The surface this nanobody covers is a patch of helices and loops, with both nonpolar and charged side chains, on a methylated-DNA-protein-cysteine methyltransferase-like protein from Xanthomonadales. Every structure and binding effect here is computed, not measured, and may be mistaken.

Target: MGDDSSRSAVPATFPRIWAVIAAIPAGTVLSYGEVARRAGLPRRARLVAQALRAVPDAMPLPWHRVLRSDGRIAFPADSLGFREQCNRLRSEGVEVSATGRVRLAAAAMSLDELLWRP

Starting nanobody: DVQLVESGGGVVQPGGSLRLSCVASGYLSSIDAVGWYRQAPGKEREKVAHITKDGSTEYADSAKGRFTISRDESKNTVYLQMNSLRPEDTAAYYCRAERFKSIELYWGQGTLVTVSS

The two are predicted to dock like this:
Amino acid sequence: MGDDSSRSAVPATFPRIWAVIAAIPAGTVLSYGEVARRAGLPRRARLVAQALRAVPDAMPLPWHRVLRSDGRIAFPADSLGFREQCNRLRSEGVEVSATGRVRLAAAAMSLDELLWRP
Amino acid sequence: DVQLVESGGGVVQPGGSLRLSCVASGYLSSIDAVGWYRQAPGKEREKVAHITKDGSTEYADSAKGRFTISRDESKNTVYLQMNSLRPEDTAAYYCRAERFKSIELYWGQGTLVTVSS
């Protein structure tokens, strides 16, 4: 009955993490820690990054909807990944500041904006 | 992890050519973008060129028309062909690889290019 739990936990956890990420709706974001918590892996946010490394190229995941807990994009601002993540989030109606901070309150819309819709 | 090893630097006369190589330890197909950067003494590091997974390229103004970035997936290598070299191209040249999904950035150790007569 060897020590199967440690080896199988890492491979067995990846599909659960992928499922949580795949279910994030457009215009919505989660933190790495929240993804891990929803996958049944509280305090294991580093496994989310590892799972993202292992995503098959053919599997479309909305990786751009995963952020740091402070709402910031994890890429350095001068990276191509930062530019790509910003572009994808903005195309989904998410407001992203020049420094890579996501403001979720803007996605909820103000009462005035709701009153003026057709 | 991805490891990057640059090679091809050296000393050349103005007008000369060099080809830099950046060899990745993993499959290049898993990397979304590779860039060449340089840092001359006393200056900030600057992008020279990059190539994305789909083959799209961008060049700094200082490199356009003289430098060509390319990739060879069968060798897990990205090249920077540098022609018509000038003394102001003297710098340490670095490659950087990016994977977008996993927020990974990897730097090579650098290779020195010296252009002098």
């Amino acid at each position: 009955m060897g020590d199967d739990s440690s080896r199988s936990a890492v491979p067995a956890t990846f599909p659960r993490i992928w499922a949580v990420i795949a279910a994030i709706p457009a215009g919505t974001v989660l933190s790495y820690g929240e993804v891990a918590r929803r996958a049944g892996l509280p305090r294991r946010a580093r496994l989310v990054a590892q799972a993202l490394r292992a995503v098959p190229d053919a599997m479309p995941l909305p990786w751009h909807r995963v952020l740091r807990s402070d709402g910031r994009i994890a890429f350095p601002a001068d990276s191509l990944g930062f530019r790509e993540q910003c572009n994808r989030l903005r195309s989904e109606g998410v407001e992203v500041s020049a420094t890579g901070r996501v403001r979720l309150a803007a996605a909820a819309m103000s009462l005035d904006e709701l009153l003026w819709r057709p | 992890d991805v490891q990057l090893v640059e090679s091809g630097g050296g000393v050349v006369q103005p007008g000369g050519s060099l080809r830099l190589s950046c060899v990745a330890s993993g499959y290049l197909s898993s990397i979304d973008a590779v860039g060449w950067y340089r840092q001359a003494p006393g200056k900030e590091r600057e992008k020279v060129a990059h190539i994305t997974k789909d083959g799209s390229t961008e060049y700094a103004d200082s490199a356009k028309g003289r430098f060509t970035i390319s990739r060879d997936e069968s060798k897990n290598t990205v090249y920077l062909q540098m022609n018509s070299l000038r003394p102001e191209d003297t710098a340490a040249y670095y490659c950087r690889a990016e994977r977008f999904k996993s927020i990974e950035l990897y730097w090579g150790q650098g290779t020195l290019v010296t252009v002098s007569s």

Numbering is sequential along each chain, with no antibody scheme. Each round makes substitutions in the working design, the best binder so far, and is judged against it.

Q: The binder's Ser29, in CDR1, grazes target Asp57, while its Leu105, in CDR3, rests on target Phe75 and Pro76. Could S29L with L105G weaken the interaction?

A: Yes, it likely does. Neither new residue keeps a steady contact, although binder Tyr37 gains a hydrogen bond to the backbone of target Asp78. Lost nonpolar packing at 105 is a plausible cause, but either substitution could contribute.

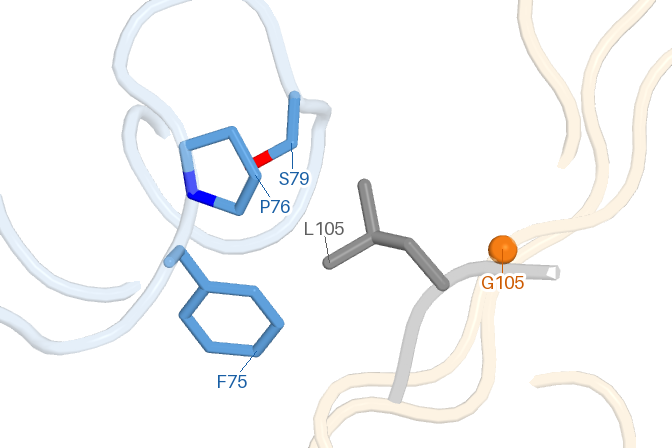
L105G near target Phe75 and Pro76, with the old side chain gray, the new residue orange and target residues blue. Only one of the repeated predictions is pictured each time, with dashes for its possible hydrogen bonds; the text counts only contacts that most of the models share.

Q: In CDR3, Phe100 nestles among the target's Trp63, Phe75, Leu80, Gly81 and Glu84, and Ile103 meets target Ala74 and Phe75. Is binding worse or better with F100S and I103S?

A: Far worse, by prediction. Ser103 keeps both partners and binder Arg99 reaches target Arg53, but Ser100 only brushes target Trp63 and Phe75. Two small polar side chains probably bury too little of this greasy surface.

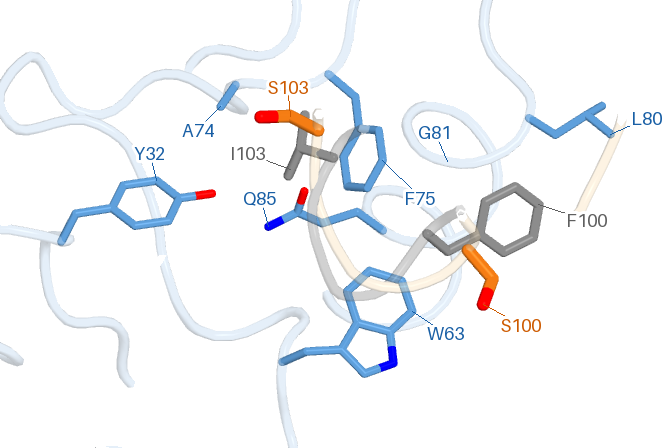
F100S and I103S beside target Trp63, Ala74, Phe75 and Leu80.

Q: Glu98, in CDR3, lies against target Ser79 and Leu80 and hydrogen-bonds to the backbone of Leu80 and Gly81. Is the E98K variant going to bind worse?

A: Yes, it is expected to bind much worse, and it cannot be placed reliably on the target. Those backbone groups begin a helix, where exposed amides should welcome a carboxylate but not a positive amine.

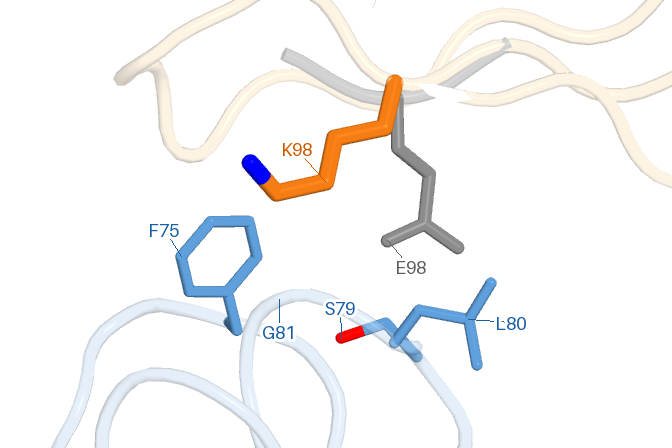
E98K overlaid on the earlier pose, by target Ser79, Leu80 and Gly81.

Q: The binder's Phe100 still touches target Trp63, Phe75, Leu80, Gly81 and Glu84. Could F100Y weaken the interaction?

A: Unlikely; it should strengthen it, and Tyr100 enters the working design. The ring keeps the same neighbours, while binder Glu104 loses its salt bridge to target Arg53, so the contacts do not explain the gain.

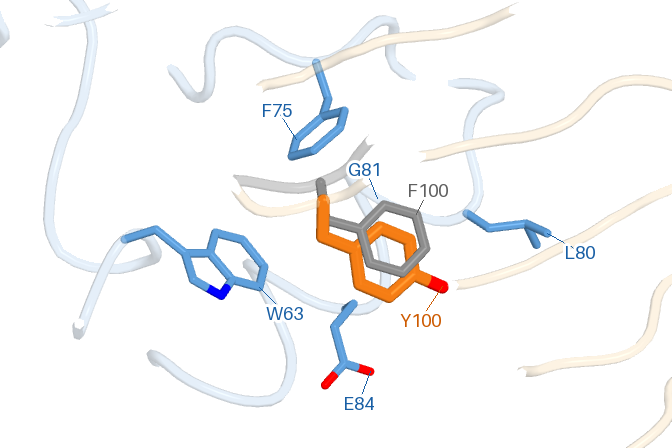
F100Y among target Trp63, Phe75, Leu80 and Glu84.

Q: Next along CDR3, Lys101 leans on target Val55 and Trp63 and hydrogen-bonds to the backbone of target Asp57. Is binding worse or better with K101W?

A: The prediction is far worse, with no dependable bound arrangement. A broad, rigid indole may not fit where a slender chain does.

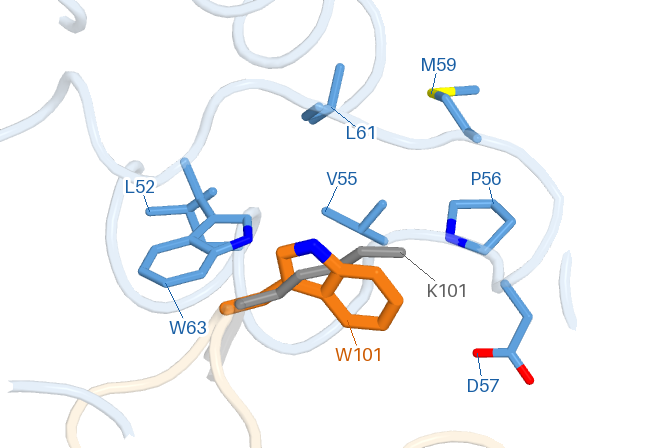
K101W near target Val55, Asp57 and Trp63.

Q: Binder Glu98 holds the target's backbone at Leu80 and Gly81. Is the E98Y variant going to bind worse?

A: Yes, predicted binding falls sharply, and its position on the target is uncertain. Tyrosine is bulky and uncharged, and presumably cannot reproduce the carboxylate's hydrogen bonds.

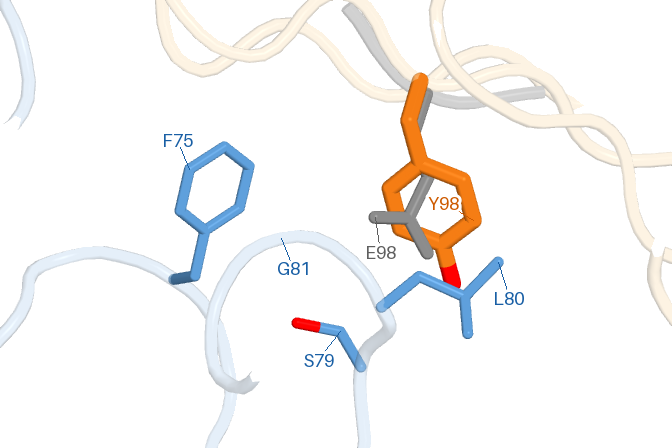
E98Y beside target Ser79, Leu80 and Gly81.

Q: In CDR2, Glu58 forms a salt bridge with target Arg83. Could E58G weaken the interaction?

A: Yes, it likely weakens it. Gly58 has no stable partner, though binder Lys101 adds a hydrogen bond to the backbone of target Pro56. The missing bridge need not be the cause, since glycine may also loosen the binder's own backbone.

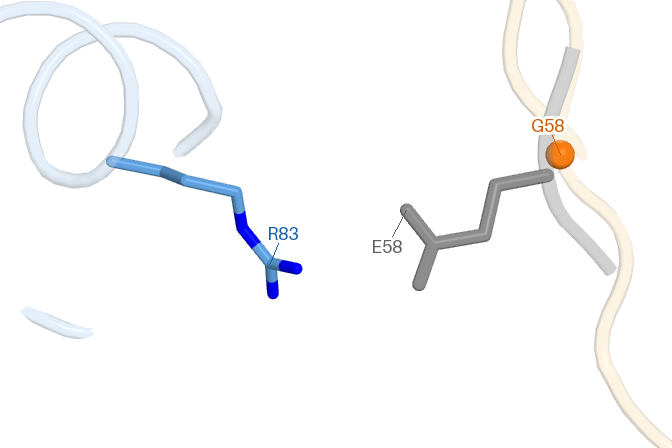
E58G opposite target Arg83.

Q: Binder Glu58 pairs with target Arg83, and binder Tyr100 sits among target Trp63, Phe75, Leu80, Gly81 and Glu84. Is binding worse or better with E58G and Y100F together?

A: Much worse, as modelled. The salt bridge goes, while Phe100 keeps the ring's contacts. The drop exceeds that of E58G alone, suggesting that the tyrosine hydroxyl helps in this setting.

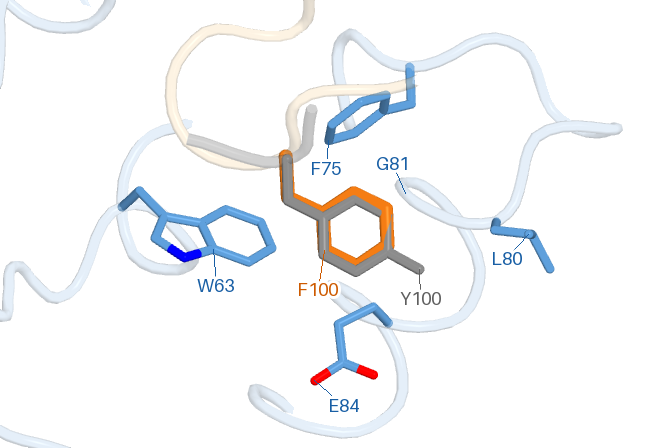
Y100F among target Trp63, Phe75, Leu80 and Glu84.

Q: In CDR3, Glu104 now rests on target Arg53, and Leu105 on target Pro76. Is the variant with E104A and L105I going to bind worse?

A: No, it should bind better, and both substitutions are kept. Ala104 still touches Arg53, and Ile105 covers target Phe75 as well as Pro76. Binder Asp1 gains a salt bridge to target Arg53, and binder Arg99 gains one to target Asp57, plus a hydrogen bond to the target's Val55 backbone. In exchange, binder Arg96 loses its bond to the target's Asp78 backbone, and binder Tyr100 leaves Phe75. The loop seems to settle differently, though neither substitution can take sole credit.

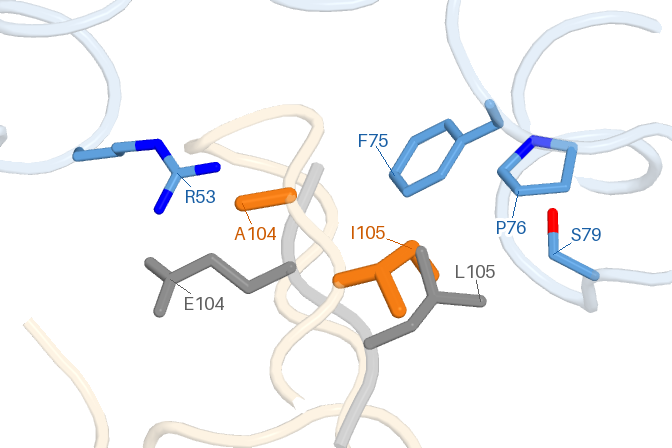
E104A and L105I against target Arg53, Phe75 and Pro76.

Q: Binder Tyr100 now contacts target Trp63, Leu80, Gly81 and Glu84. Could Y100F alone weaken the interaction?

A: Unlikely; it should stay similar, and tyrosine remains. Phenylalanine meets the same residues, so in this setting the ring appears to matter more than its hydroxyl.

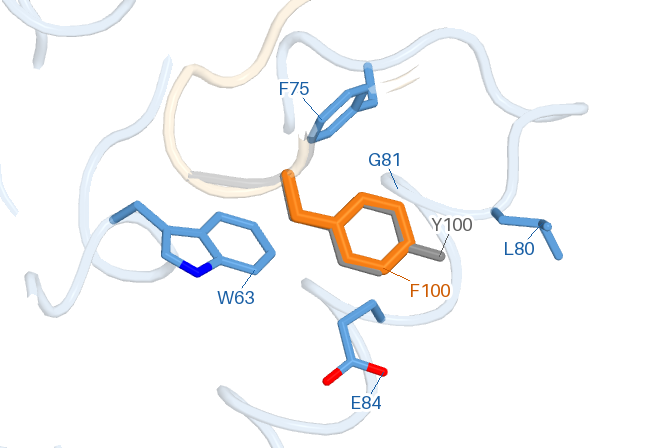
Y100F beside target Trp63, Leu80, Gly81 and Glu84.

Q: Ala33 in CDR1 skims target Leu80, and Tyr106 in CDR3 just reaches target Arg53. Is binding worse or better with A33I and Y106H?

A: Worse, the prediction says. Ile33 presses on Leu80, while His106 remains marginal. Binder Tyr100 and Ile103 gain packing, but binder Arg99 trades its links to target Val55 and Asp57 for a hydrogen bond to the Arg53 backbone. That trade may be the cost, and either substitution could cause it.

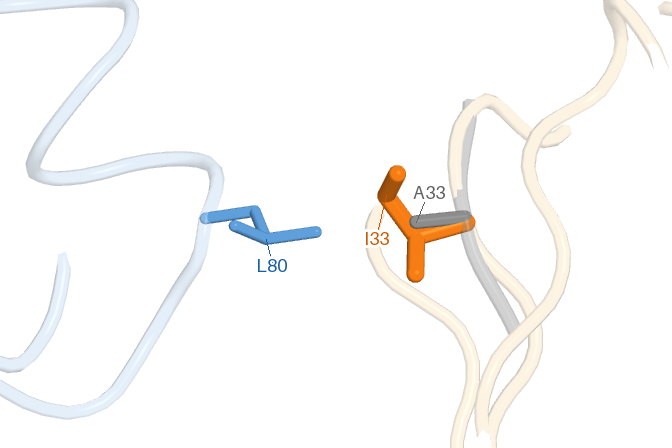
A33I next to target Leu80.

Q: Binder Lys101 lies along target Val55 and Trp63, hydrogen-bonding to the target's backbone at Asp57 and Met59. Is the K101L variant going to bind worse?

A: No, it should bind about equally, and lysine stays. Leucine touches target Val55, Asp57 and Leu61. Nonpolar contact perhaps offsets the lost hydrogen bonds, so the charge looks dispensable.

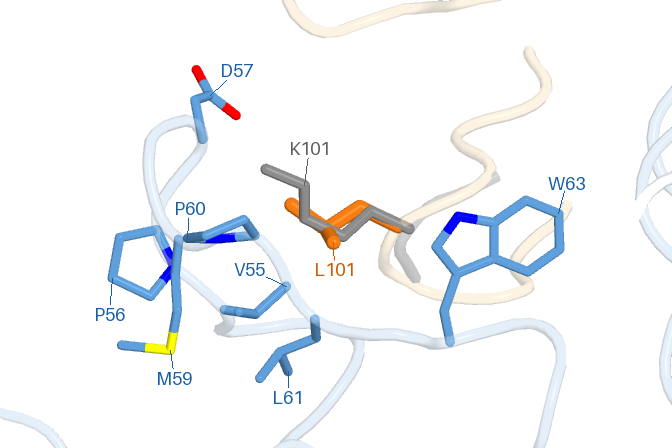
K101L near target Val55, Asp57 and Leu61.

Q: Binder Glu98 still sits against target Ser79 and Leu80, bonded to the Leu80 and Gly81 backbone. Could E98R weaken the interaction?

A: Yes, it likely weakens it greatly, and no trustworthy pose emerges. Arginine donates hydrogen bonds where the target appears to need an acceptor.

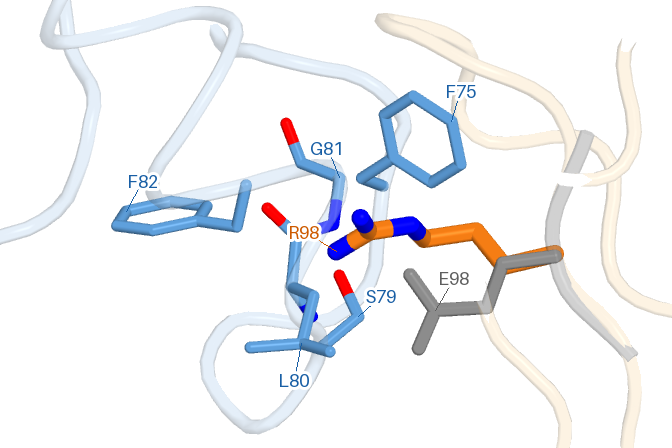
E98R overlaid on the earlier pose, by target Ser79, Leu80 and Gly81.

Q: Return to binder Lys101, which touches target Val55 and Trp63 and the backbone of Asp57 and Met59. Is binding worse or better with K101Y?

A: It is computed to be far worse. Tyr101 finds target Val55, Leu61 and Trp63 and hydrogen-bonds to the Met59 and Leu61 backbone. Yet despite added packing elsewhere, binder Ser102 and Ile103 lose their hold on target Leu52, as binder Arg99 does on Val55. Making room for an aromatic ring probably displaces its neighbours.

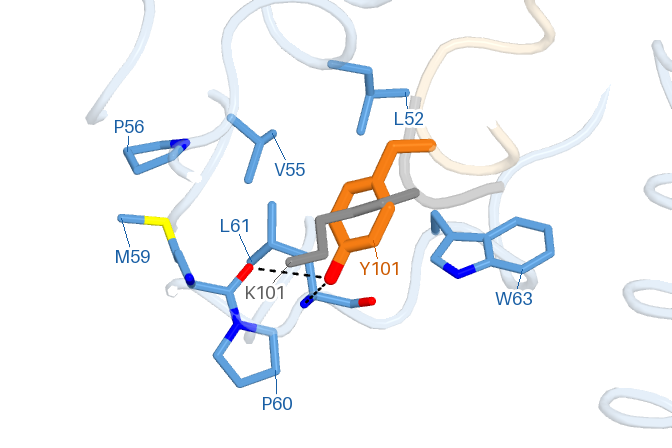
K101Y among target Leu52, Val55, Met59, Leu61 and Trp63.

Q: Binder Glu58 retains its salt bridge to target Arg83. Is the E58W variant going to bind worse?

A: No, it is predicted to bind better, and Trp58 joins the working design. It makes no lasting target contact, so the bridge seems unnecessary. Binder Lys47 no longer sits near the like-charged Arg83, but that also happens in rounds with no gain. The contacts leave this result unexplained.

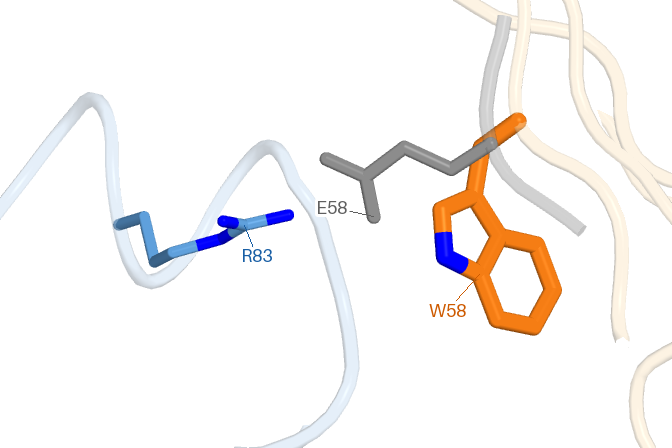
E58W opposite target Arg83.

Q: Binder Tyr100 meets target Trp63, Leu80, Gly81 and Glu84. Its CDR3 neighbour Ser102 touches target Arg53 and hydrogen-bonds to the target's Leu52 backbone. Could Y100F with S102H weaken the interaction?

A: Unlikely; it should change little, and neither is adopted. Phe100 keeps the ring's partners. His102 lies against target Leu52, Arg53 and Val55 and bonds to the Val55 backbone, which binder Arg99 releases. Gains and losses may simply cancel.

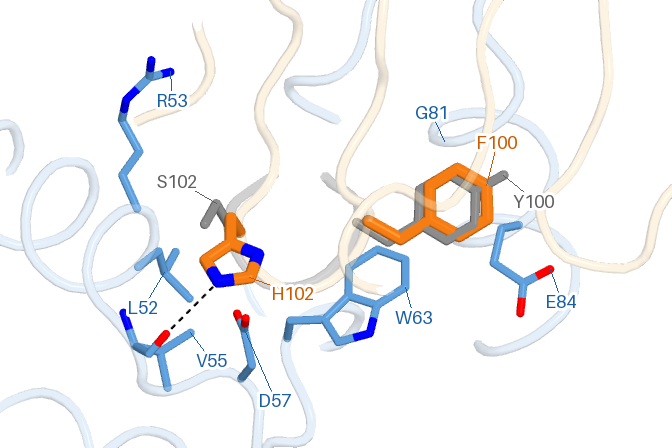
Y100F and S102H by target Leu52, Arg53, Val55 and Trp63.

Q: Binder Ile105 covers target Phe75 and Pro76. Is binding worse or better with I105Q?

A: Worse, by prediction. Glutamine keeps Pro76 but loses Phe75, probably because a polar amide suits that ring less than a branched hydrocarbon does.

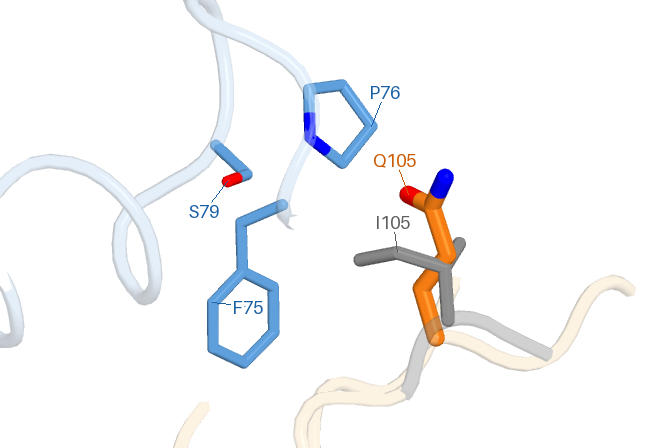
I105Q against target Phe75 and Pro76.

Q: Ser30 in CDR1 lightly brushes target Asp57, and binder Ile105 rests on target Phe75 and Pro76. Is the variant with S30P and I105G going to bind worse?

A: Yes, it is expected to be far worse, with no settled placement. Glycine removes the nonpolar side chain and proline may distort CDR1, but their shares cannot be separated.

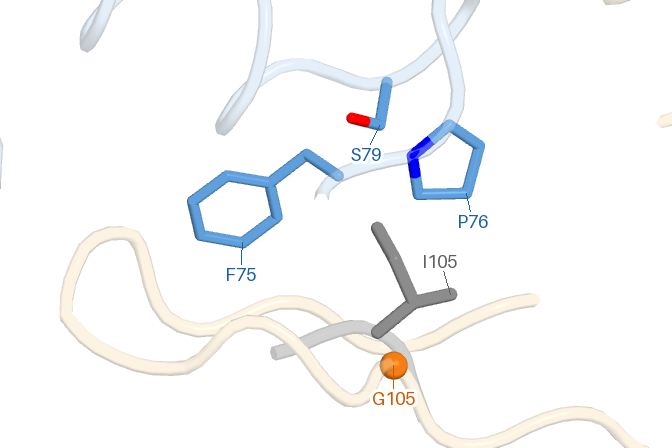
I105G near target Phe75 and Pro76.

Q: Binder Glu98 bonds to the backbone of target Leu80 and Gly81, and binder Tyr100 touches both, along with target Trp63 and Glu84. Could E98N with Y100V weaken the interaction?

A: Yes, likely by a wide margin, and the binding geometry becomes uncertain. Asparagine is shorter and neutral, and valine has no ring, so two neighbouring anchors may be lost together.

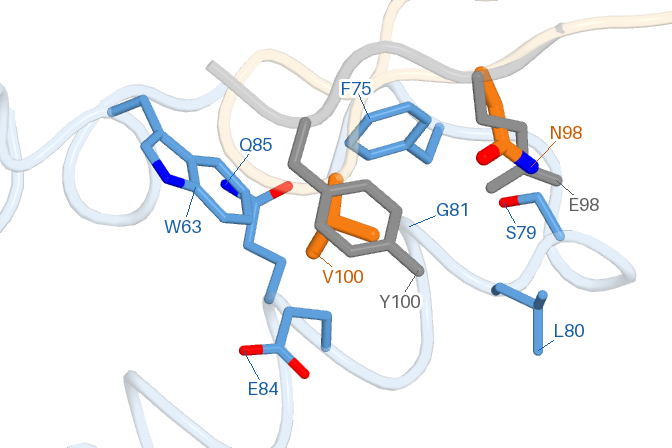
E98N and Y100V overlaid on the earlier pose, by target Trp63, Leu80, Gly81 and Glu84.

The best design overall carries E58W, F100Y, E104A and L105I. It is predicted to bind far better than the start, with a confidently modelled interface.

Final nanobody: DVQLVESGGGVVQPGGSLRLSCVASGYLSSIDAVGWYRQAPGKEREKVAHITKDGSTWYADSAKGRFTISRDESKNTVYLQMNSLRPEDTAAYYCRAERYKSIAIYWGQGTLVTVSS

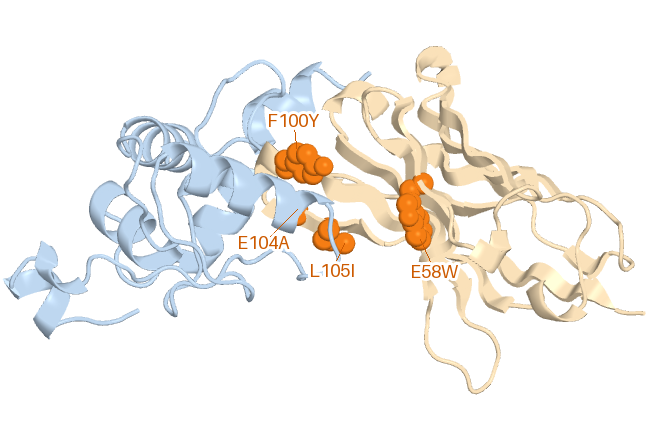
The whole final complex, with the target pale blue, the binder pale orange and the side chains that differ from the start as orange spheres.

So what does this target want? The predictions favor an interface carried by CDR3. They favor glutamate at binder position 98, facing the backbone of target Leu80 and Gly81, and tyrosine or phenylalanine at 100, against target Trp63 and Leu80, with tyrosine ahead in some settings. Position 101 accepts lysine or leucine. Position 105 prefers a branched nonpolar side chain over target Phe75 and Pro76, and does best as isoleucine paired with alanine at 104. Tryptophan is favored at 58 for reasons that remain unclear.

Around this core, binder Ile103 adds nonpolar packing, and binder Asp1, Arg96 and Arg99 form modelled salt bridges with target Arg53, Asp78 and Asp57 respectively, though none is tested alone. The predictions argue against replacing Glu98, and against small side chains at 100, aromatic rings at 101, glycine at 58, and glycine or a polar amide at 105.